The target is a putative pre-16S rRNA nuclease from Bradymonadales.

Target sequence: MAPASPYIGLDVGTKRIGVAKSDRSGKIAMPHETVDVGRRHAAAEQIAALIEESECHTVVVGWPLTLEGAEGRAVRRVEKFIERLEAALEQTDASPEIVPWDERLTTTAAETFLIGADVSRRRRKKVVDQIAASHILQGYLDSLSDSQ

Starting minibinder sequence: MSKEEERSAKLALNVQAGLRNYYKENKEEVDPDEMLKDLKKLAKIQKKELKKIPGSEKYIRMLEKIAKEFEKEIRKNQ

Folding the sequences together gives this model.
């Protein structure tokens, strides 16, 4: 039986892109790395290489709707990144499905754990940034279980 | 476990992984004793909260494994 491929989740920020990967069974998302946006195409090329190396078939991208459900400036940033990622992927053998996922879910629960442990405010912000992509990816993965 | 409870349990694992990634990226800037203190407090709180949820044993074991591996990594660099 061929091994299953991991899923990749992306949280596209202005300066950094959070990357999460699932286990190969597609059940649990974990933070993987952070990629600096850098030059216009550099991050997209790096992520396209990761997708190809991982043999990932599905890339879940956070869709930062406002709390009222509207699309704003953050969505435009994500759209531009996806265009660049698609262009970078054309230079590879990879052909993943790119799936937008609503990320209006709060990180309040993660912050609560960290506050309870007396983790400093600076460190809390860094940790929350590290898990944003995994939170997005986990939401998508959980939705797949709902359809079974 | 409810779907919300299971999501919470998975989030606990991700918070541990996020703290570990922060440490890996900032080893030269972080005090390992302070990081170990944060890890121990975090793991204790998360385990206590997970124990309130019937059926969470799998996640508690995963949490303990992740935290223990992270603790070993910190101590190895002291």
């Amino acid at each position: 039986m061929a091994p299953a491929s991991p899923y990749i989740g992306l949280d596209v920020g202005t300066k950094r892109i959070g990357v999460a990967k699932s286990d190969r069974s597609g059940k649990i998302a974990m933070p993987h790395e952070t990629v600096d946006v850098g030059r216009r195409h550099a991050a997209a090329e790096q992520i396209a290489a990761l997708i190809e190396e991982s043999e990932c078939h599905t890339v879940v991208v956070g869709w930062p709707l406002t709390l009222e459900g509207a699309e704003g400036r953050a969505v435009r940033r994500v759209e531009k990144f996806i265009e660049r990622l698609e262009a970078a992927l054309e230079q590879t053998d990879a052909s993943p499905e790119i799936v937008p996922w609503d990320e209006r879910l709060t990180t309040t629960a993660a912050e609560t754990f960290l506050i309870g442990a007396d983790v400093s405010r600076r460190r809390r912000k860094k940790v929350v940034d590290q898990i944003a992509a995994s939170h997005i990816l986990q939401g998508y993965l959980d939705s797949l279980s709902d359809s079974q | 476990m409810s779907k919300e409870e299971e999501r919470s349990a998975k989030l606990a694992l991700n918070v541990q992984a996020g703290l570990r990634n922060y440490y890996k990226e900032n080893k030269e800037e972080v005090d390992p004793d302070e990081m170990l203190k944060d890890l121990k407090k975090l793991a204790k709180i998360q385990k206590k909260e997970l124990k309130k949820i019937p059926g969470s044993e799998k996640y508690i074991r995963m949490l303990e494994k992740i935290a223990k591996e992270f603790e070993k990594e910190i101590r190895k660099n002291q």

All structures and binding changes described here come from computer prediction, and none has been measured in the lab.

## Candidate 1: K41T

Problem: Lys41, in the binder's second helix, becomes a shorter, uncharged threonine. What happens to predicted binding?

Solution: Predicted binding is essentially unchanged. Neither the starting design nor this candidate can be placed reliably on the target, so there are no contacts to compare. The starting sequence remains the best design so far.

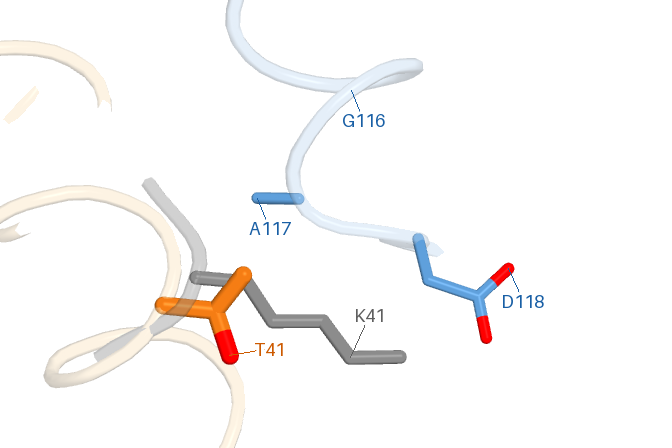
K41T is shown with the old side chain in gray, the new one in orange, and target residues Gly116, Ala117 and Asp118 in blue. Throughout, dashed lines are the polar contacts of just the one model drawn; some don't hold up in repeat predictions, and the text doesn't count them.

## Candidate 2: N14W and D38E

Problem: Asn14 in the binder's first helix becomes tryptophan, and Asp38 in its second becomes glutamate. How does the pair fare?

Solution: The pair is predicted to stabilize the complex greatly, and both replacements are carried forward. The binder now has a well-defined position. Its Trp14 hydrogen-bonds to the backbone of target Ala29 and lies against Met30, Pro31, Ile131, Ser134, His135 and Gln138. Binder Glu38 rests on target Val119 and forms a salt bridge with Arg123. A broad ring and a longer acid plausibly supply two anchors, but this candidate cannot separate their contributions.

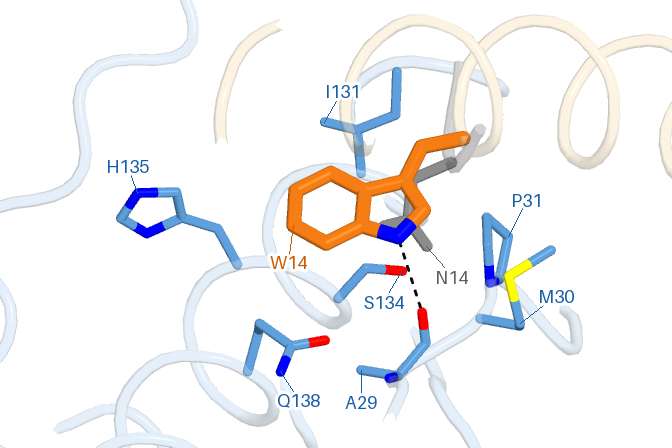
N14W is shown among target residues Ala29, Met30, Pro31, Ile131, Ser134, His135 and Gln138.

## Candidate 3: K3E

Problem: What follows when Lys3, near the start of the binder's first helix, becomes glutamate?

Solution: Computed binding goes down, so Lys3 stays. The lysine forms a salt bridge with target Asp146, whereas glutamate finds no lasting partner. Reversing the charge probably removes a useful attraction and may add repulsion.

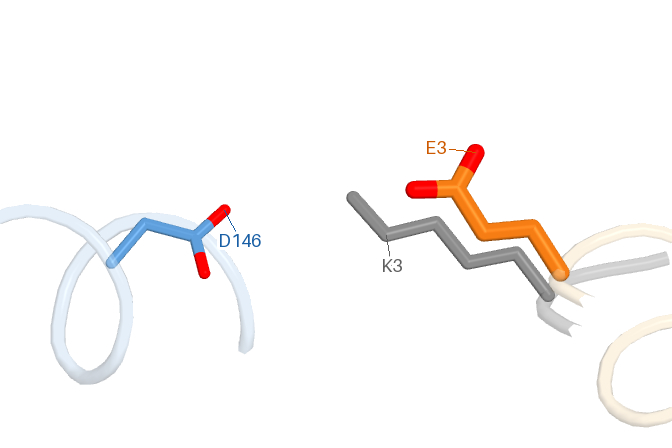
K3E is shown beside target Asp146.

## Candidate 4: W14Y

Problem: Binder Trp14 becomes tyrosine, a smaller aromatic residue. How does the complex respond?

Solution: This candidate is predicted to bind more weakly, and Trp14 is retained. Tyrosine keeps the hydrogen bond to the backbone of target Ala29 and most of the packing, but loses target Gln138. Tryptophan's two fused rings seem to cover this surface more completely.

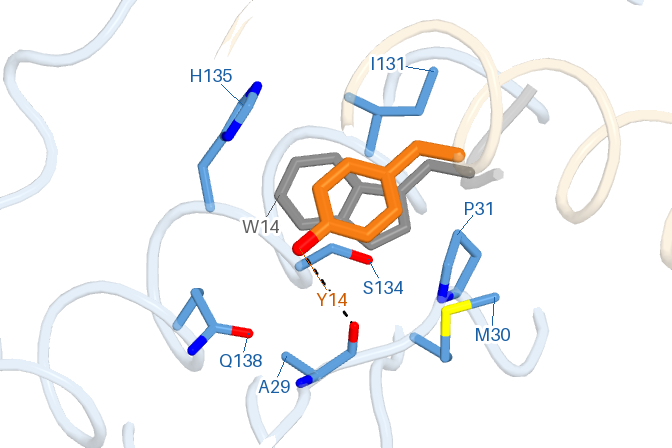
W14Y is shown with target residues including Ala29, Pro31, His135 and Gln138.

## Candidate 5: E25Q

Problem: Glu25, in the binder's first helix, becomes glutamine. What does trading an acid for an amide do?

Solution: Predicted binding is improved, and Gln25 joins the best design so far. Glutamate only grazes target His32, Glu33, Thr34 and Gln130. Glutamine settles against Glu33 and hydrogen-bonds to the backbone of Thr34, probably because a neutral amide can approach an acidic neighbor and donate a hydrogen bond. The gain comes despite two lost contacts: binder Val15 with target Leu114, and the salt bridge from binder Lys41 to target Asp118.

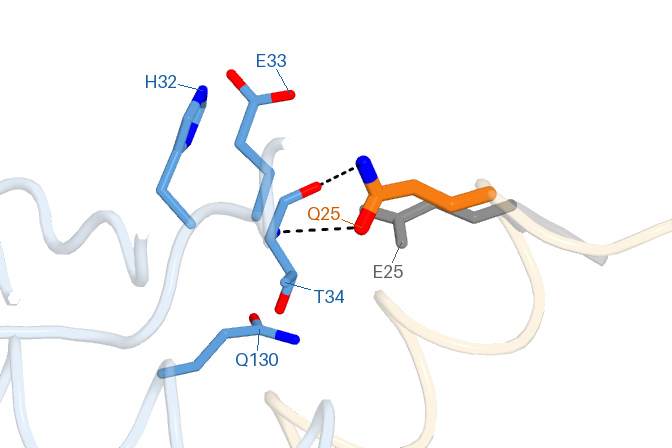
E25Q is shown near target His32, Glu33, Thr34 and Gln130.

## Candidate 6: Y22V

Problem: Tyr22, in the binder's first helix, gives way to valine. What is the predicted effect?

Solution: The candidate is predicted to bind more tightly, so Val22 is kept. Like tyrosine, valine contacts target Arg123 and Lys126, and it adds Val127. Elsewhere, binder Val15 picks up target Ala110 and Leu114, and binder Glu38 picks up target Asp118. The compact nonpolar side chain may let the helices sit more snugly.

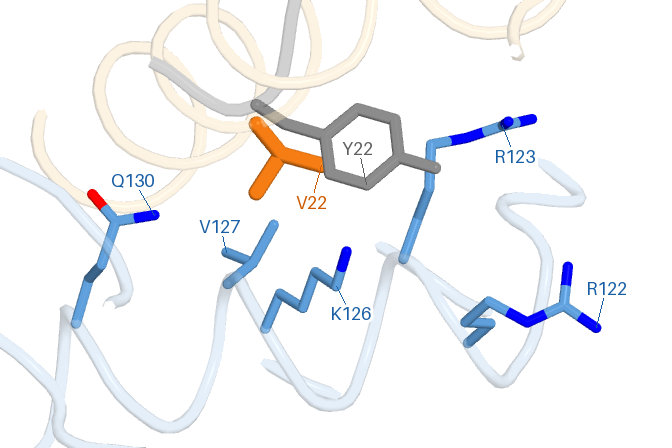
Y22V is shown with target Arg122, Arg123, Lys126, Val127 and Gln130.

## Candidate 7: N21Q

Problem: Asn21, in the binder's first helix, is lengthened by one carbon to glutamine. What changes?

Solution: Computed binding stays about level, and Asn21 remains. Asparagine lies against target His32 and hydrogen-bonds to Gln130 and to the backbone of Pro31 and His32. Glutamine keeps only the His32 packing. The contacts do not explain why losing those bonds has no apparent cost.

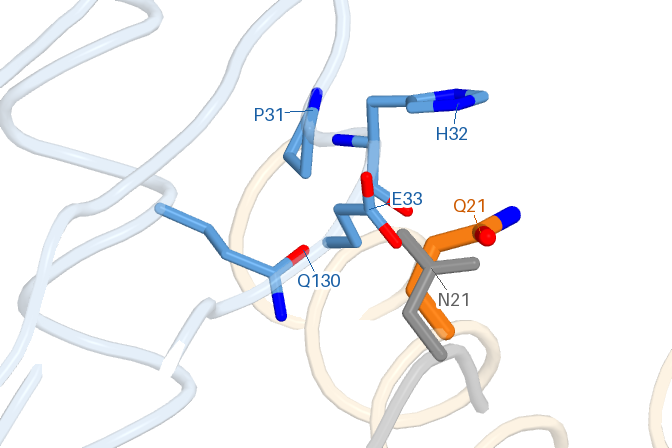
N21Q is shown beside target Pro31, His32, Glu33 and Gln130.

## Candidate 8: L42F

Problem: How does the binder fare when Leu42, in its second helix, becomes phenylalanine?

Solution: The replacement is predicted to destabilize the complex severely and is dropped. Leucine nestles against target Phe113 and Ala117, but with phenylalanine the binder has no reliable placement. The rigid ring may be too bulky for the space leucine fills.

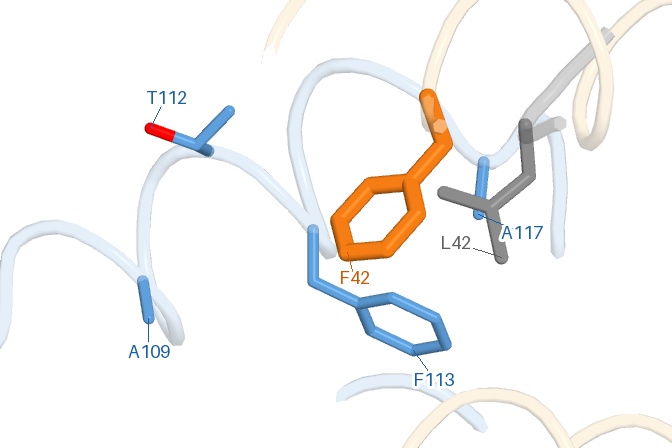
L42F is shown with target Ala109, Thr112, Phe113 and Ala117.

## Candidate 9: E38A

Problem: Binder Glu38 is shortened to alanine. Where does computed binding go?

Solution: Computed binding goes down sharply, so Glu38 stays. Alanine merely brushes target Ala117, giving up the salt bridge with Arg123 and the packing against Asp118 and Val119. Binder Leu11 also loses target Ala110, and binder Gln25 loses target Glu33 and Thr34. Glutamate's reach and charge appear to steady the interface well beyond its own site.

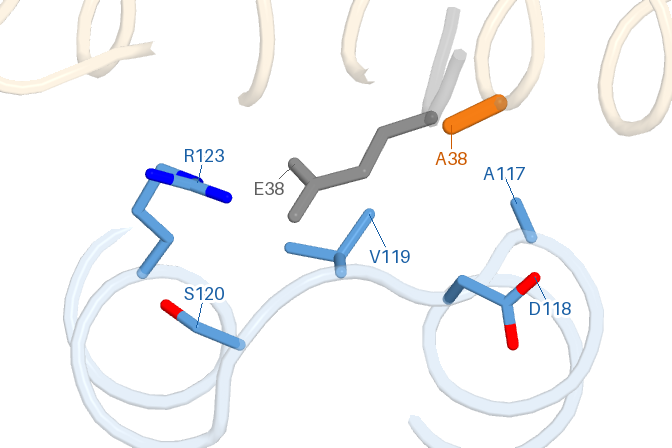
E38A is shown near target Ala117, Asp118, Val119, Ser120 and Arg123.

## Candidate 10: N21Y

Problem: What happens when binder Asn21 becomes tyrosine?

Solution: Predicted binding is greatly reduced, and Asn21 is retained. The binder no longer adopts a dependable position. Losing the hydrogen bonds to target Pro31, His32 and Gln130 is unlikely to be the whole reason, since glutamine loses them too. More probably, the ring does not fit.

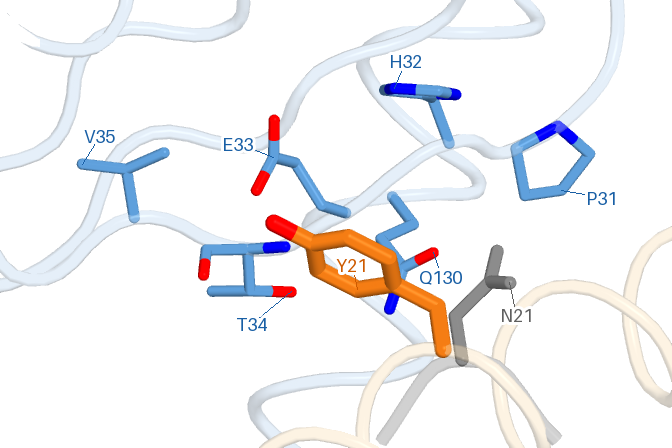
N21Y is overlaid on the earlier design's pose, near target Pro31, His32, Glu33, Thr34, Val35 and Gln130.

## Candidate 11: V15I

Problem: Val15, in the binder's first helix, becomes isoleucine. What does the extra carbon do?

Solution: Predicted binding is about the same, so Val15 stays. Both side chains touch target Ala110, Phe113, Leu114 and Ile131, although binder Leu19 loses target Val119 in this candidate. The hydrophobic patch seems to accept either branched residue.

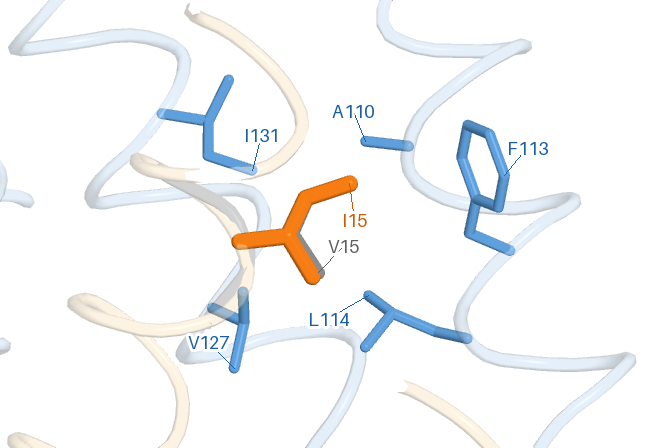
V15I is shown among target Ala110, Phe113, Leu114, Val127 and Ile131.

## Candidate 12: G18D

Problem: Gly18, in the binder's first helix, becomes aspartate. How does the complex respond?

Solution: The candidate is predicted to bind far more weakly and is set aside. Glycine lightly touches target Pro31, Val127 and Gln130. With aspartate, the binder sits differently and the new side chain only skims target His135. Burying a charge in this tight, largely nonpolar spot is probably too costly.

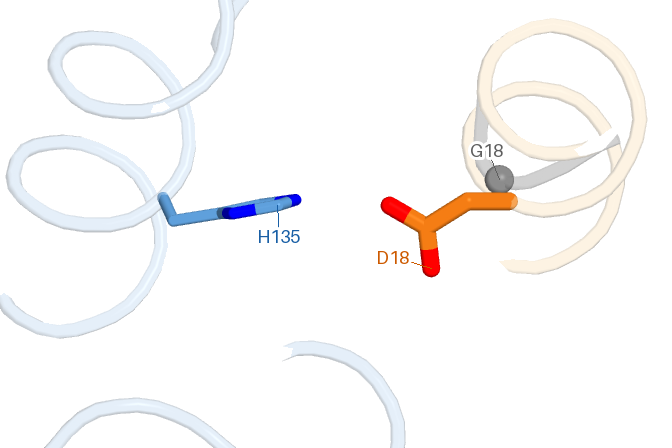
G18D is shown near target His135, with the earlier binder overlaid on the candidate's pose.

## Candidate 13: L19F

Problem: What is the effect of turning Leu19, in the binder's first helix, into phenylalanine?

Solution: Computed binding falls steeply, and Leu19 is kept. Leucine contacts target Val119 and Val127, while phenylalanine keeps only Val127. Binder Lys10 gains target Gln138, but binder Glu34 loses its salt bridge to target Arg123, and binder Glu38 loses target Asp118 and Val119. The ring may wedge the second helix away from the target.

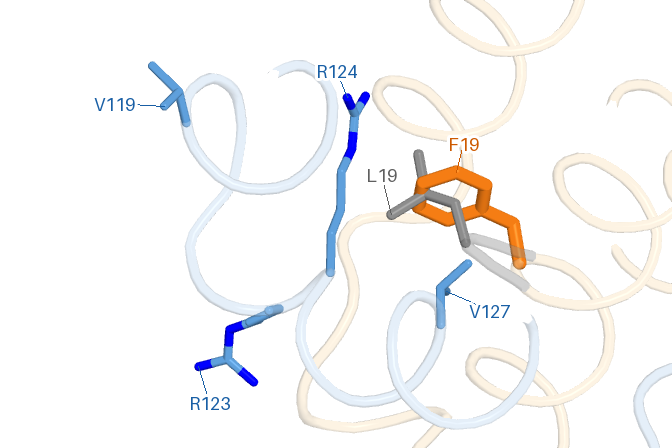
L19F is shown with target Val119, Arg123, Arg124 and Val127.

## Candidate 14: G18A and N21Q

Problem: Binder Gly18 becomes alanine while binder Asn21 becomes glutamine. What do they do together?

Solution: Predicted binding is effectively unchanged, and the pair is not adopted. Ala18 fits against target Pro31, Val127 and Gln130, while Gln21 touches target His32 without asparagine's hydrogen bonds. Binder Ile45 gains target Ala117, but binder Leu19 and Met35 lose target Val119 and Arg123, respectively. Gains and losses may cancel.

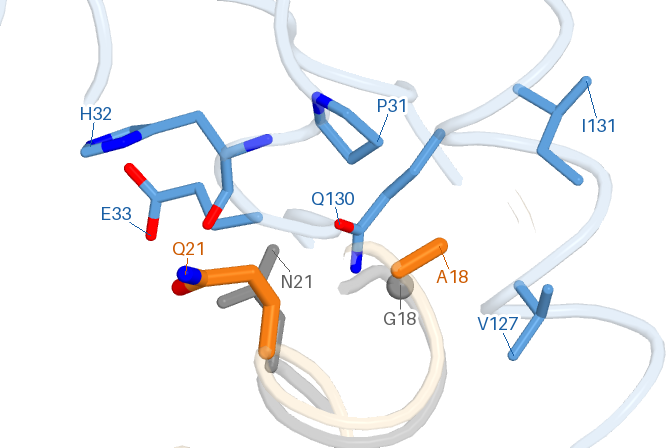
G18A and N21Q are shown with target Pro31, His32, Glu33, Val127, Gln130 and Ile131.

## Candidate 15: G18A

Problem: Binder Gly18 becomes alanine, with Asn21 left in place. What is the result?

Solution: The replacement is predicted to stabilize the complex and is carried forward. Alanine turns glycine's glancing contact with target Pro31, Val127 and Gln130 into close packing, though binder Leu19 loses target Val119. Its methyl group probably fills a small gap, and alanine also favors helices. Comparison with the previous candidate suggests that N21Q, though neutral alone, cancels this benefit.

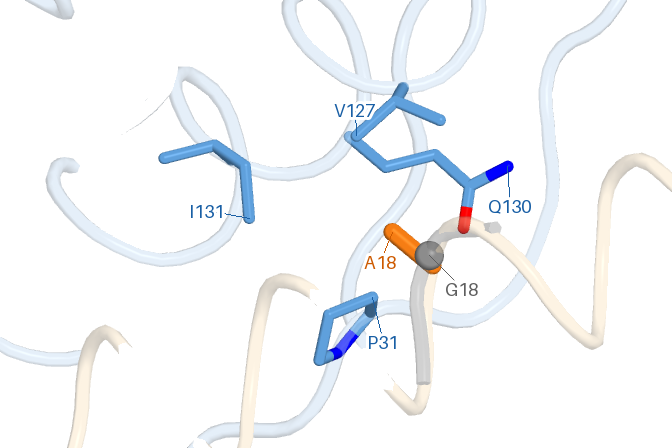
G18A is shown among target Pro31, Val127, Gln130 and Ile131.

## Candidate 16: E73D

Problem: Glu73, in the binder's third helix, is shortened to aspartate. How does predicted binding respond?

Solution: Predicted binding holds steady, and Glu73 remains. Neither residue makes a persistent contact with the target, and the charge is conserved, which probably explains the indifference.

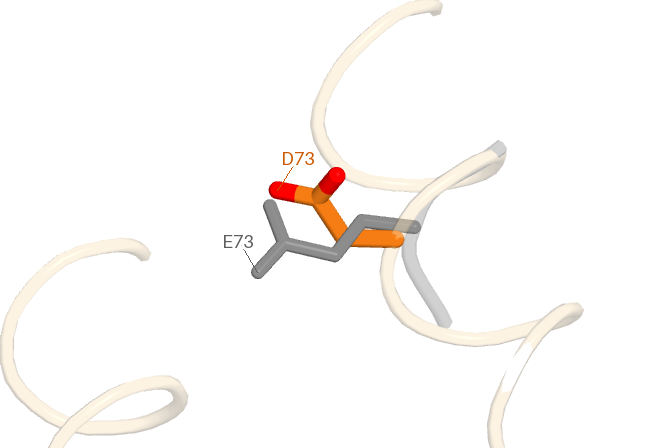
E73D is shown with no target residue close enough to draw.

## Candidate 17: K10L

Problem: What follows when Lys10, in the binder's first helix, becomes leucine?

Solution: Predicted binding is much reduced, so Lys10 stays. Lysine only just reaches target Gln138. With leucine, the binder takes a different position, in which residue 10 grazes target Phe113. Such faint contacts do not account for the size of the loss, though a new hydrophobic surface might favor another arrangement.

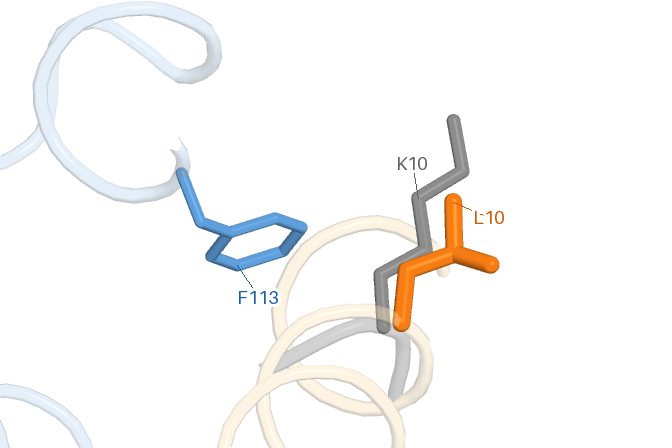
K10L is shown near target Phe113, with the earlier binder overlaid on the candidate's pose.

## Candidate 18: L11F

Problem: Leu11, in the binder's first helix, becomes phenylalanine. How does this candidate fare?

Solution: It is predicted to bind much more weakly, and Leu11 is retained. Phenylalanine keeps leucine's contacts with target Ala109, Ala110 and Phe113 and even adds Ile131. The contacts therefore leave the loss unexplained, although a strained fit is possible.

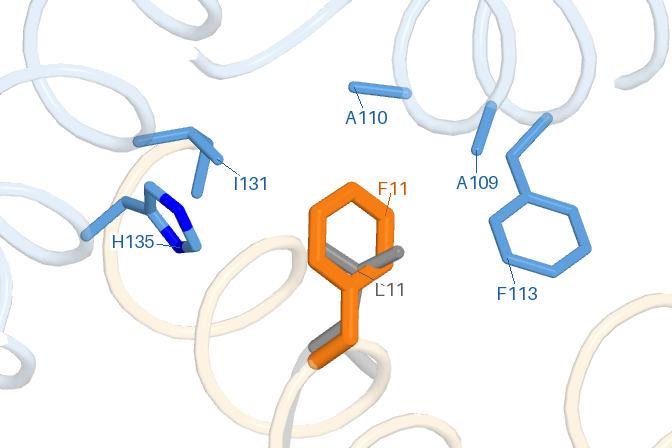
L11F is shown with target Ala109, Ala110, Phe113, Ile131 and His135.

## The resulting design

The best design overall is candidate 15, which carries N14W, G18A, Y22V, E25Q and D38E. It has a confidently modelled interface and is predicted to bind far more tightly than the starting design.

Final sequence: MSKEEERSAKLALWVQAALRNVYKQNKEEVDPDEMLKELKKLAKIQKKELKKIPGSEKYIRMLEKIAKEFEKEIRKNQ

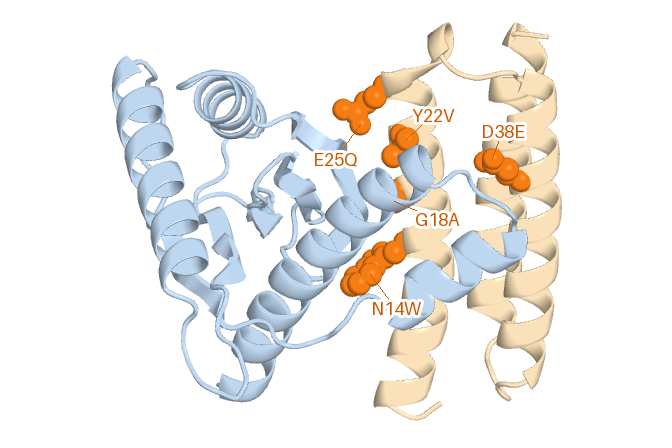
The whole complex is shown with the target in pale blue, the binder in pale orange, and side chains that differ from the start as orange spheres.

## What the predictions favor

The binder's first helix carries most of the interface. The predictions favor tryptophan at position 14, bridging the target's strand at Ala29 to Pro31 and its helix at Ile131 to Gln138. They favor small nonpolar residues, Ala18 and Val22, against target Val127, and neutral amides, Asn21 and Gln25, that hydrogen-bond to the target's backbone. Aliphatic side chains suit binder positions 11, 15 and 19, and lysine is preferred over glutamate at position 3, opposite target Asp146.

On the second helix, the predictions favor Glu38, paired with target Arg123, and Leu42, set against target Phe113 and Ala117.

The replacements to avoid are phenylalanine at binder positions 11, 19 and 42, tyrosine at 21, aspartate at 18, alanine at 38 and leucine at 10. Among the sites where aromatic rings are compared with other side chains, only position 14 appears to welcome one, and the others favor more compact residues.